# Point mutations in a minibinder against a phasin family protein

A phenylalanine, approached by both helices of a 68-residue minibinder, stood out in the helical binding site of the target, a phasin family protein from Alphaproteobacteria. All structures and outcomes below were computed predictions, and none was measured in a laboratory.

Target sequence: MIKSFEDFQIVGKDNFDASVASVTAMTKGFQTMAAEMADYSRKALEESTKAVETVMAAKSVDKAVEAQQTFAKQAYEGYLGEMNKLGEIYLNAAKEAYKPFEAQLAQFNGKVAGK

Starting binder sequence: SLFKKNFRINWVRLNLPLNMEPFVDVILQMAKSPGNPEITAAGEAAVEEAEEIFEELMEEFEEEVLSD

The two are predicted to dock like this:
Amino acid sequence: MIKSFEDFQIVGKDNFDASVASVTAMTKGFQTMAAEMADYSRKALEESTKAVETVMAAKSVDKAVEAQQTFAKQAYEGYLGEMNKLGEIYLNAAKEAYKPFEAQLAQFNGKVAGK
Amino acid sequence: SLFKKNFRINWVRLNLPLNMEPFVDVILQMAKSPGNPEITAAGEAAVEEAEEIFEELMEEFEEEVLSD
Repeated sequence: MIKSFEDFQIVGKDNFDASVASVTAMTKGFQTMAAEMADYSRKALEESTKAVETVMAAKSVDKAVEAQQTFAKQAYEGYLGEMNKLGEIYLNAAKEAYKPFEAQLAQFNGKVAGK
Repeated sequence: SLFKKNFRINWVRLNLPLNMEPFVDVILQMAKSPGNPEITAAGEAAVEEAEEIFEELMEEFEEEVLSD
């Protein structure tokens, strides 16, 4: 079936609008990740500051090493937690980015099926 | 003393880069994954913003330690 030039323009605009909305959703997701990383950095600096004071206050080399190892363990746990948070932010952004195409597909299927 | 002030700054600097670098890598991979240059640029901007805030935090920390 030959489609009119106007049909091509309408489909092109709808696809462009969905792409723009999708990019906007992903951009907001990355902005959220930046805010999360800033919060993590502040907390990591606070924990590092406490850790270095514990290391410097240690009465023996064994105690200084213990403080360093305790910090390393806590830092690794914080790292895993932050990775999980970034992953969840990404997944949510991806879901939001897909919604405009879902809506476009549903509209297209309705047109084909009914009209 | 100046030695203790420098030790605090250097110890924190040594340990904090390990906490941040893997996150930068993950965010950049996520930004490239969809294959869209605008999304890639958004991820790069997010990393740059986070790194700028981190550097500001470190500068404030160092100024506070050295002024004490």

That residue, target F30, lay toward one end of a long, largely nonpolar surface that ran past M37 and L45 to V52 and M56. Each mutant was made from, and compared with, the best design so far, termed the baseline.

(1) The predicted affinity of the F54M mutant came out far behind the baseline. In binder helix 2, both phenylalanine and methionine only grazed target S41, yet helix 1 lost packing against target F30, Y40 and M83. The ring may have supported the binder's own fold and so positioned distant contacts.

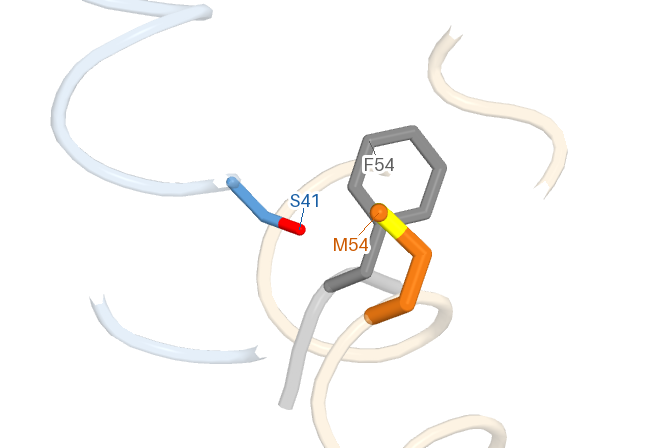
F54M beside target S41, with the old side chain in gray, the new one in orange and the target in blue. These views use one predicted model apiece and draw its polar contacts as dashes; the text follows the consensus of the predictions, so the two can differ.

(2) When M30E was applied, binding was predicted to weaken greatly. The methionine in binder helix 1 had rested against target F30, M33 and Y90, whereas glutamate kept only Y90, to which it formed a hydrogen bond. Packing on target Y40, E53 and Y79 also diminished, although binder N19 gained a backbone hydrogen bond to Y79. The new bonds probably could not repay the cost of placing a charge in a nonpolar patch.

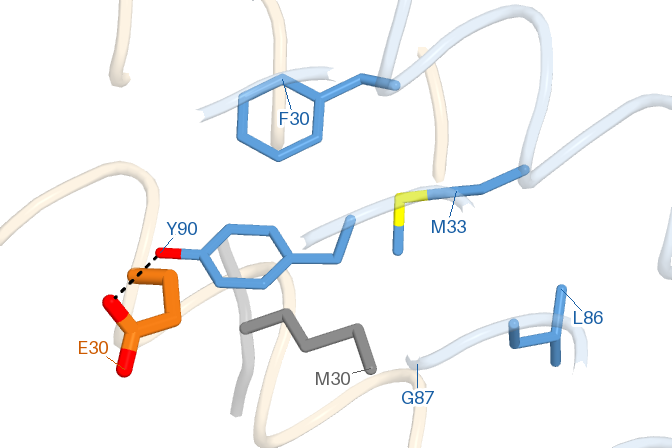
M30E among target F30, M33, L86, G87 and Y90.

(3) The binder with F7W was modelled as a much weaker hit than the baseline. Early in helix 1, the phenylalanine had covered target V52 and M56, but the mutant could not be placed reliably on the target. The larger indole may not have fitted there.

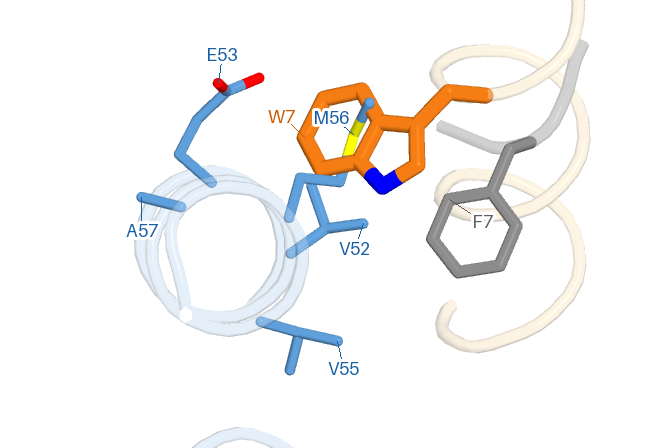
F7W overlaid on the earlier pose, near target V52, V55 and M56.

(4) Put simply, F7M was predicted to make the binder stick far less tightly. No dependable binding arrangement emerged to replace the ring's packing on target V52 and M56. Together with F7W, this suggested that the site required the shape of phenylalanine as well as its hydrophobicity.

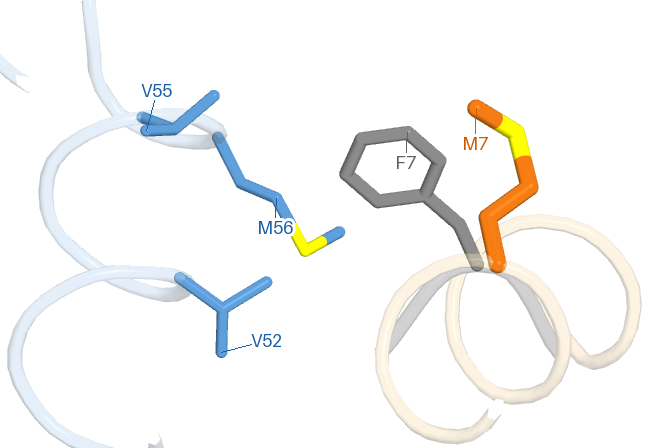
F7M overlaid on the earlier pose, near target V52, V55 and M56.

(5) Against the target, the N19Q mutant performed better than the baseline in the prediction. The asparagine in binder helix 1 had touched target Y40, while glutamine, one methylene longer, found no consistent partner. The contacts did not explain the gain. N19Q was carried forward.

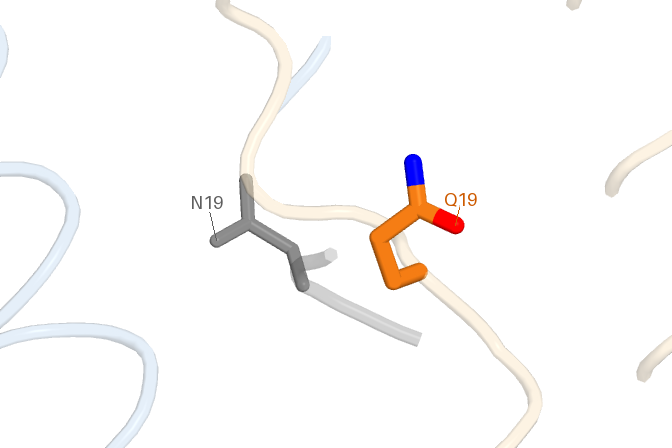
N19Q with the old binder overlaid on the new pose, and no target residue near enough to draw.

(6) Set against the new baseline, the computed affinity of R8A came out behind. The arginine in helix 1 had formed a salt bridge with target E53 and lain along V52 and M56, of which alanine reached only V52. Elsewhere, binder N15 lost its hydrogen bond to target Q68, and some packing shifted. Loss of both charge and reach plausibly accounted for the decline.

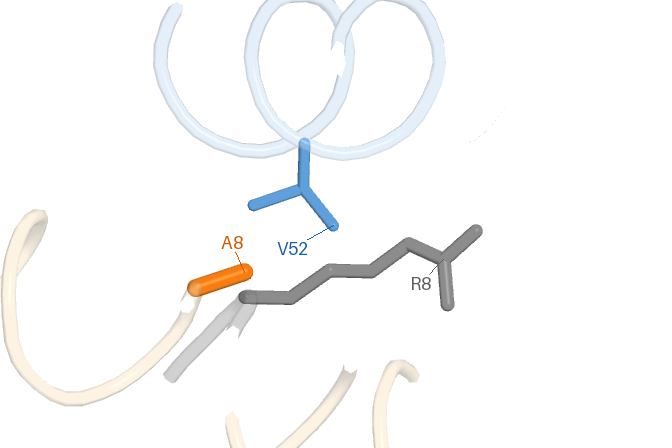
R8A beside target V52, with the old binder overlaid on the new pose.

(7) With W11Y, the hold on the target was expected to weaken sharply. The tryptophan in helix 1 had nestled among target A51, V52, V55, Q68 and F71 and hydrogen-bonded to Q68. The mutant had no trustworthy bound structure, perhaps because a single ring could not fill that space.

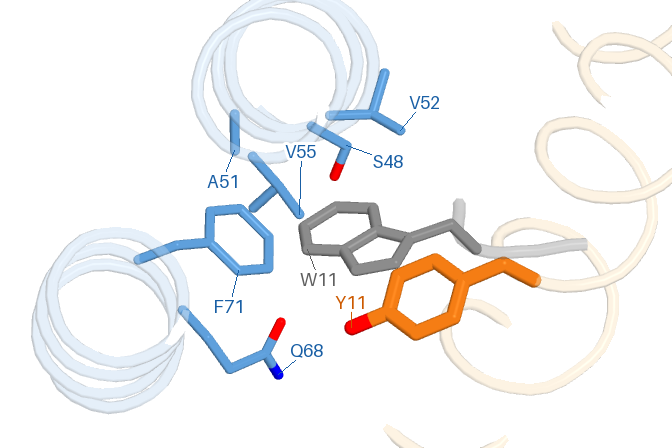
W11Y overlaid on the earlier pose, among target A51, V52, V55, Q68 and F71.

(8) The binder with F23V was a stronger predicted hit than the baseline. At this helix 1 position, valine retained the ring's contacts with target M37, Y40, Y79, E82 and M83, giving up only L86. Binder Q19 now hydrogen-bonded to target S48 and touched A75, and binder M20 reached target S41. The smaller nonpolar side chain may have let the helix settle more favorably. F23V joined N19Q in the baseline.

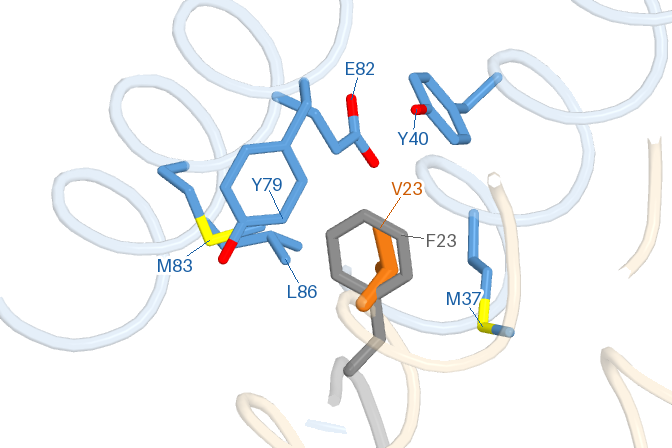
F23V among target M37, Y40, Y79, E82, M83 and L86.

(9) In short, A31G was predicted to leave the binder sticking about as before. The alanine, late in helix 1, had leaned on target F30, which glycine scarcely reached. New helix 2 contacts with target V23, F30 and A34 may have offset the missing methyl group. The baseline was kept.

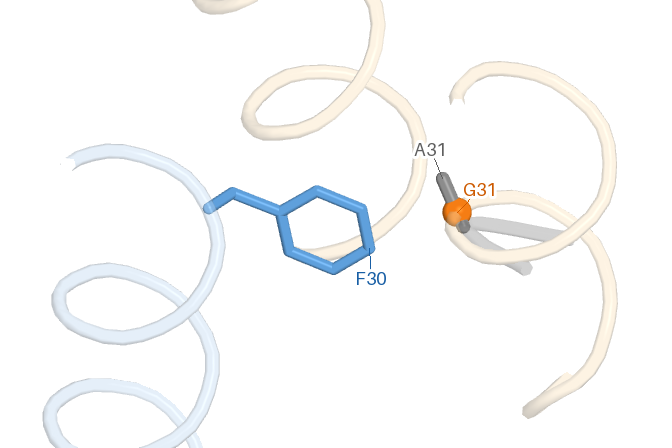
A31G beside target F30.

(10) The A42P mutant performed far worse than the baseline in modelled binding. Proline touched target T27 as alanine had, and binder E38 gained contact with target V23, so the contacts did not explain the drop. Proline, which lacks a backbone amide hydrogen, may have destabilized helix 2.

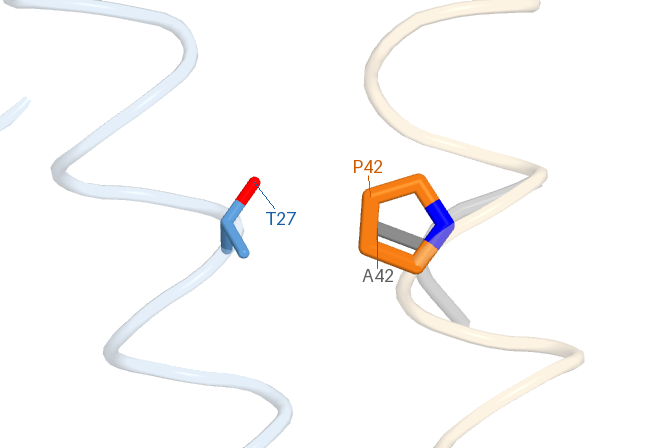
A42P beside target T27.

(11) The predicted affinity of F61I fell far behind the baseline. Late in helix 2, isoleucine preserved the ring's contact with target L45, but target S48 lost both its packing with binder V12 and its hydrogen bond with binder Q19. The phenylalanine may have helped to hold helix 1 in position.

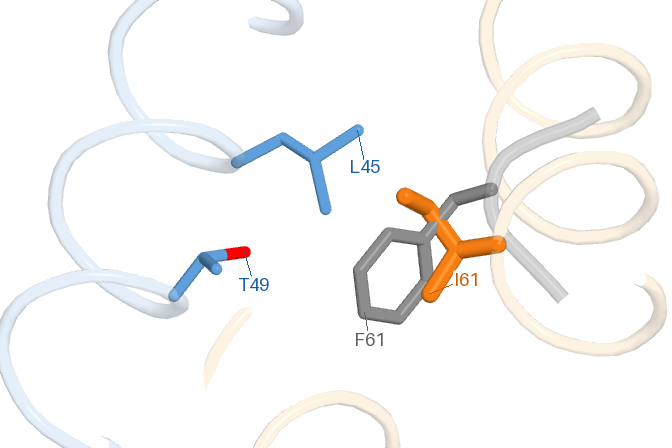
F61I near target L45 and T49.

(12) When L57Q was applied, binding was expected to persist roughly unchanged. In helix 2, glutamine lay against target S41 and R42 as leucine had, and added hydrogen bonds to S41 and the backbone of A38. These may only have balanced the cost of removing water from the amide. The mutation was not retained.

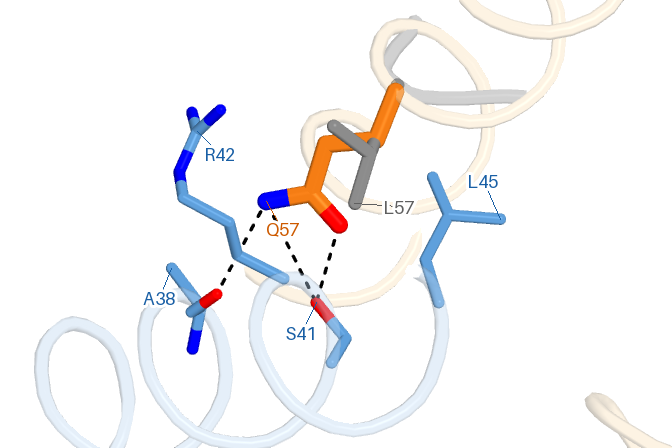
L57Q among target A38, S41, R42 and L45.

(13) The binder with L57R was computed to be a far weaker hit. Where leucine had met target S41 and R42, arginine yielded no credible docked arrangement. Since glutamine was tolerated, the likelier cause was extra length or repulsion from target R42, rather than polarity itself.

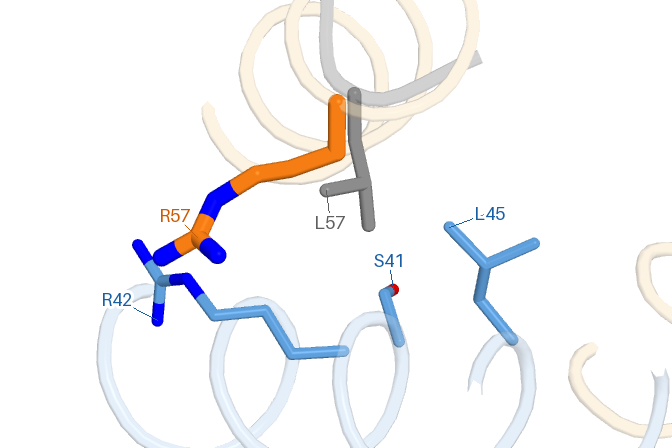
L57R overlaid on the earlier pose, near target S41, R42 and L45.

(14) Put simply, A31M made the modelled binder stick much less tightly. Alanine had fitted against target F30, whereas the mutant's placement was uncertain. Given the tolerance for glycine, this helix 1 position appeared to have room only for a small residue.

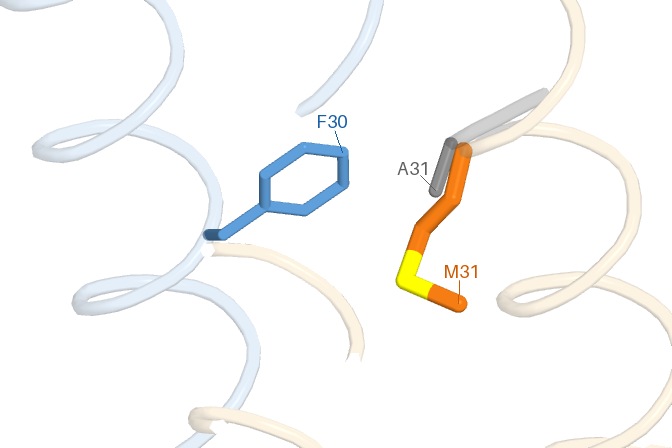
A31M beside target F30.

(15) Against the target, I53L was predicted to perform on par with the baseline. Both isomers contacted target A38 from helix 2, suggesting that either aliphatic shape sufficed. Binder V12 and Q19 lost their contacts with target S48, and binder V24 with target M37, at no evident cost, so the S48 losses alone probably did not explain F61I. Isoleucine was kept.

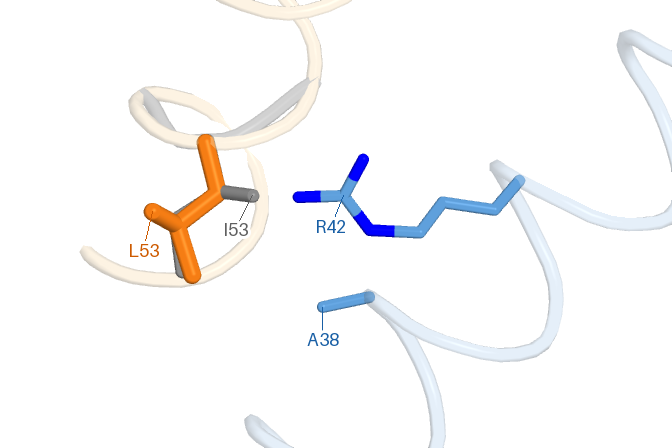
I53L near target A38 and R42.

(16) The computed affinity of F54Y came out about even with the baseline. Like phenylalanine, tyrosine merely brushed target S41. The contrast with methionine, although that was tried in the starting design, supported a structural role for an aromatic ring in helix 2. The baseline stood.

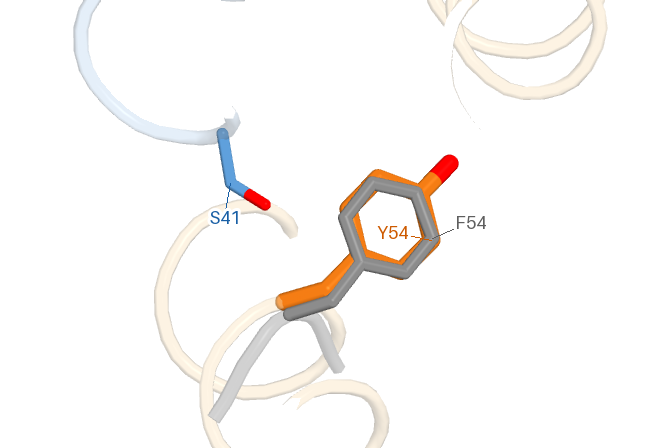
F54Y beside target S41.

(17) With E49L, binding was predicted to remain much the same. Neither glutamate nor leucine did more than skim target A34 from helix 2, so the added hydrophobic surface presumably found little to bury. The mutation was not carried forward.

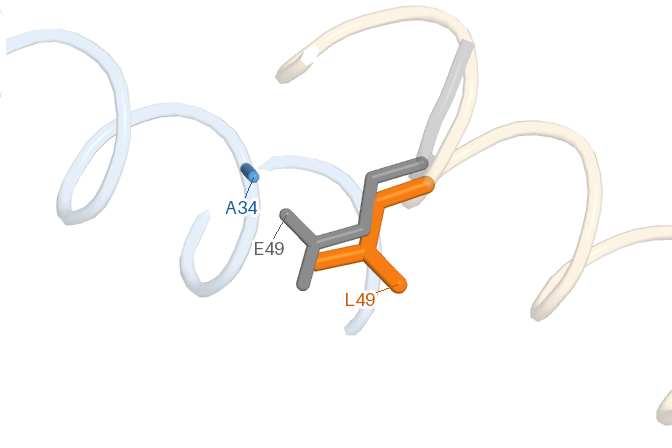
E49L beside target A34.

(18) The binder with G43S was a much weaker predicted hit than the baseline. The glycine in helix 2 had hardly met target F30, whereas serine pressed against it, and binder E38 gained contact with target V23. Despite the added contacts, even this small side chain may have crowded the space where both binder helices met the ring. Glycine was retained.

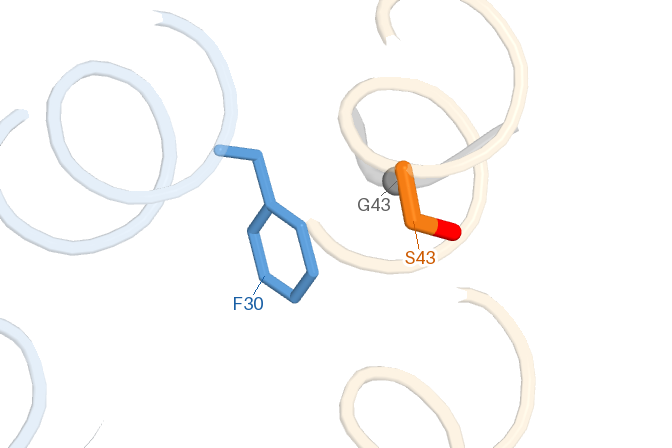
G43S beside target F30.

The best design overall carried N19Q and F23V. It was predicted to bind better than the starting design, and its interface was modelled with confidence.

Final binder sequence: SLFKKNFRINWVRLNLPLQMEPVVDVILQMAKSPGNPEITAAGEAAVEEAEEIFEELMEEFEEEVLSD

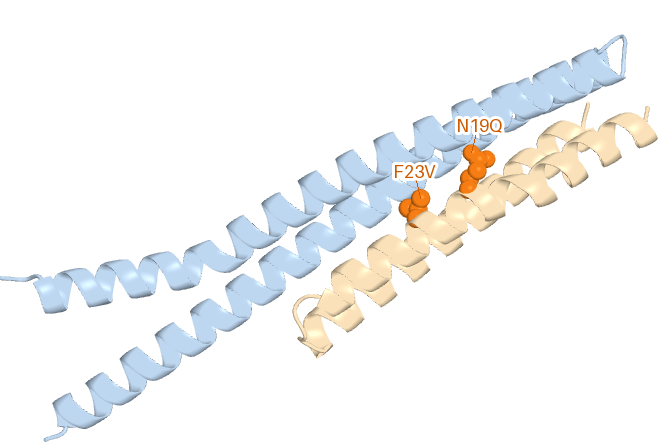
The final complex, with the target in pale blue, the binder in pale orange and the N19Q and F23V side chains as orange spheres.

The predictions favored a largely nonpolar interface carried by binder helix 1. They preferred phenylalanine at position 7 against target V52 and M56, tryptophan at 11 between target V52 and F71, compact valine at 23 against target M37, Y40 and Y79, and methionine at 30 against target F30, M33 and Y90. Among polar residues, they favored arginine at 8 opposite target E53, and glutamine at 19.

In binder helix 2, the predictions favored an aromatic ring at 54, phenylalanine at 61 and an uncharged leucine or glutamine at 57, while positions 49 and 53 accepted leucine without benefit. Around target F30 they called for very small binder residues, with alanine or glycine at 31 and glycine at 43. They disfavored added bulk at those positions, a negative charge at binder position 30, proline at 42 and arginine facing target R42.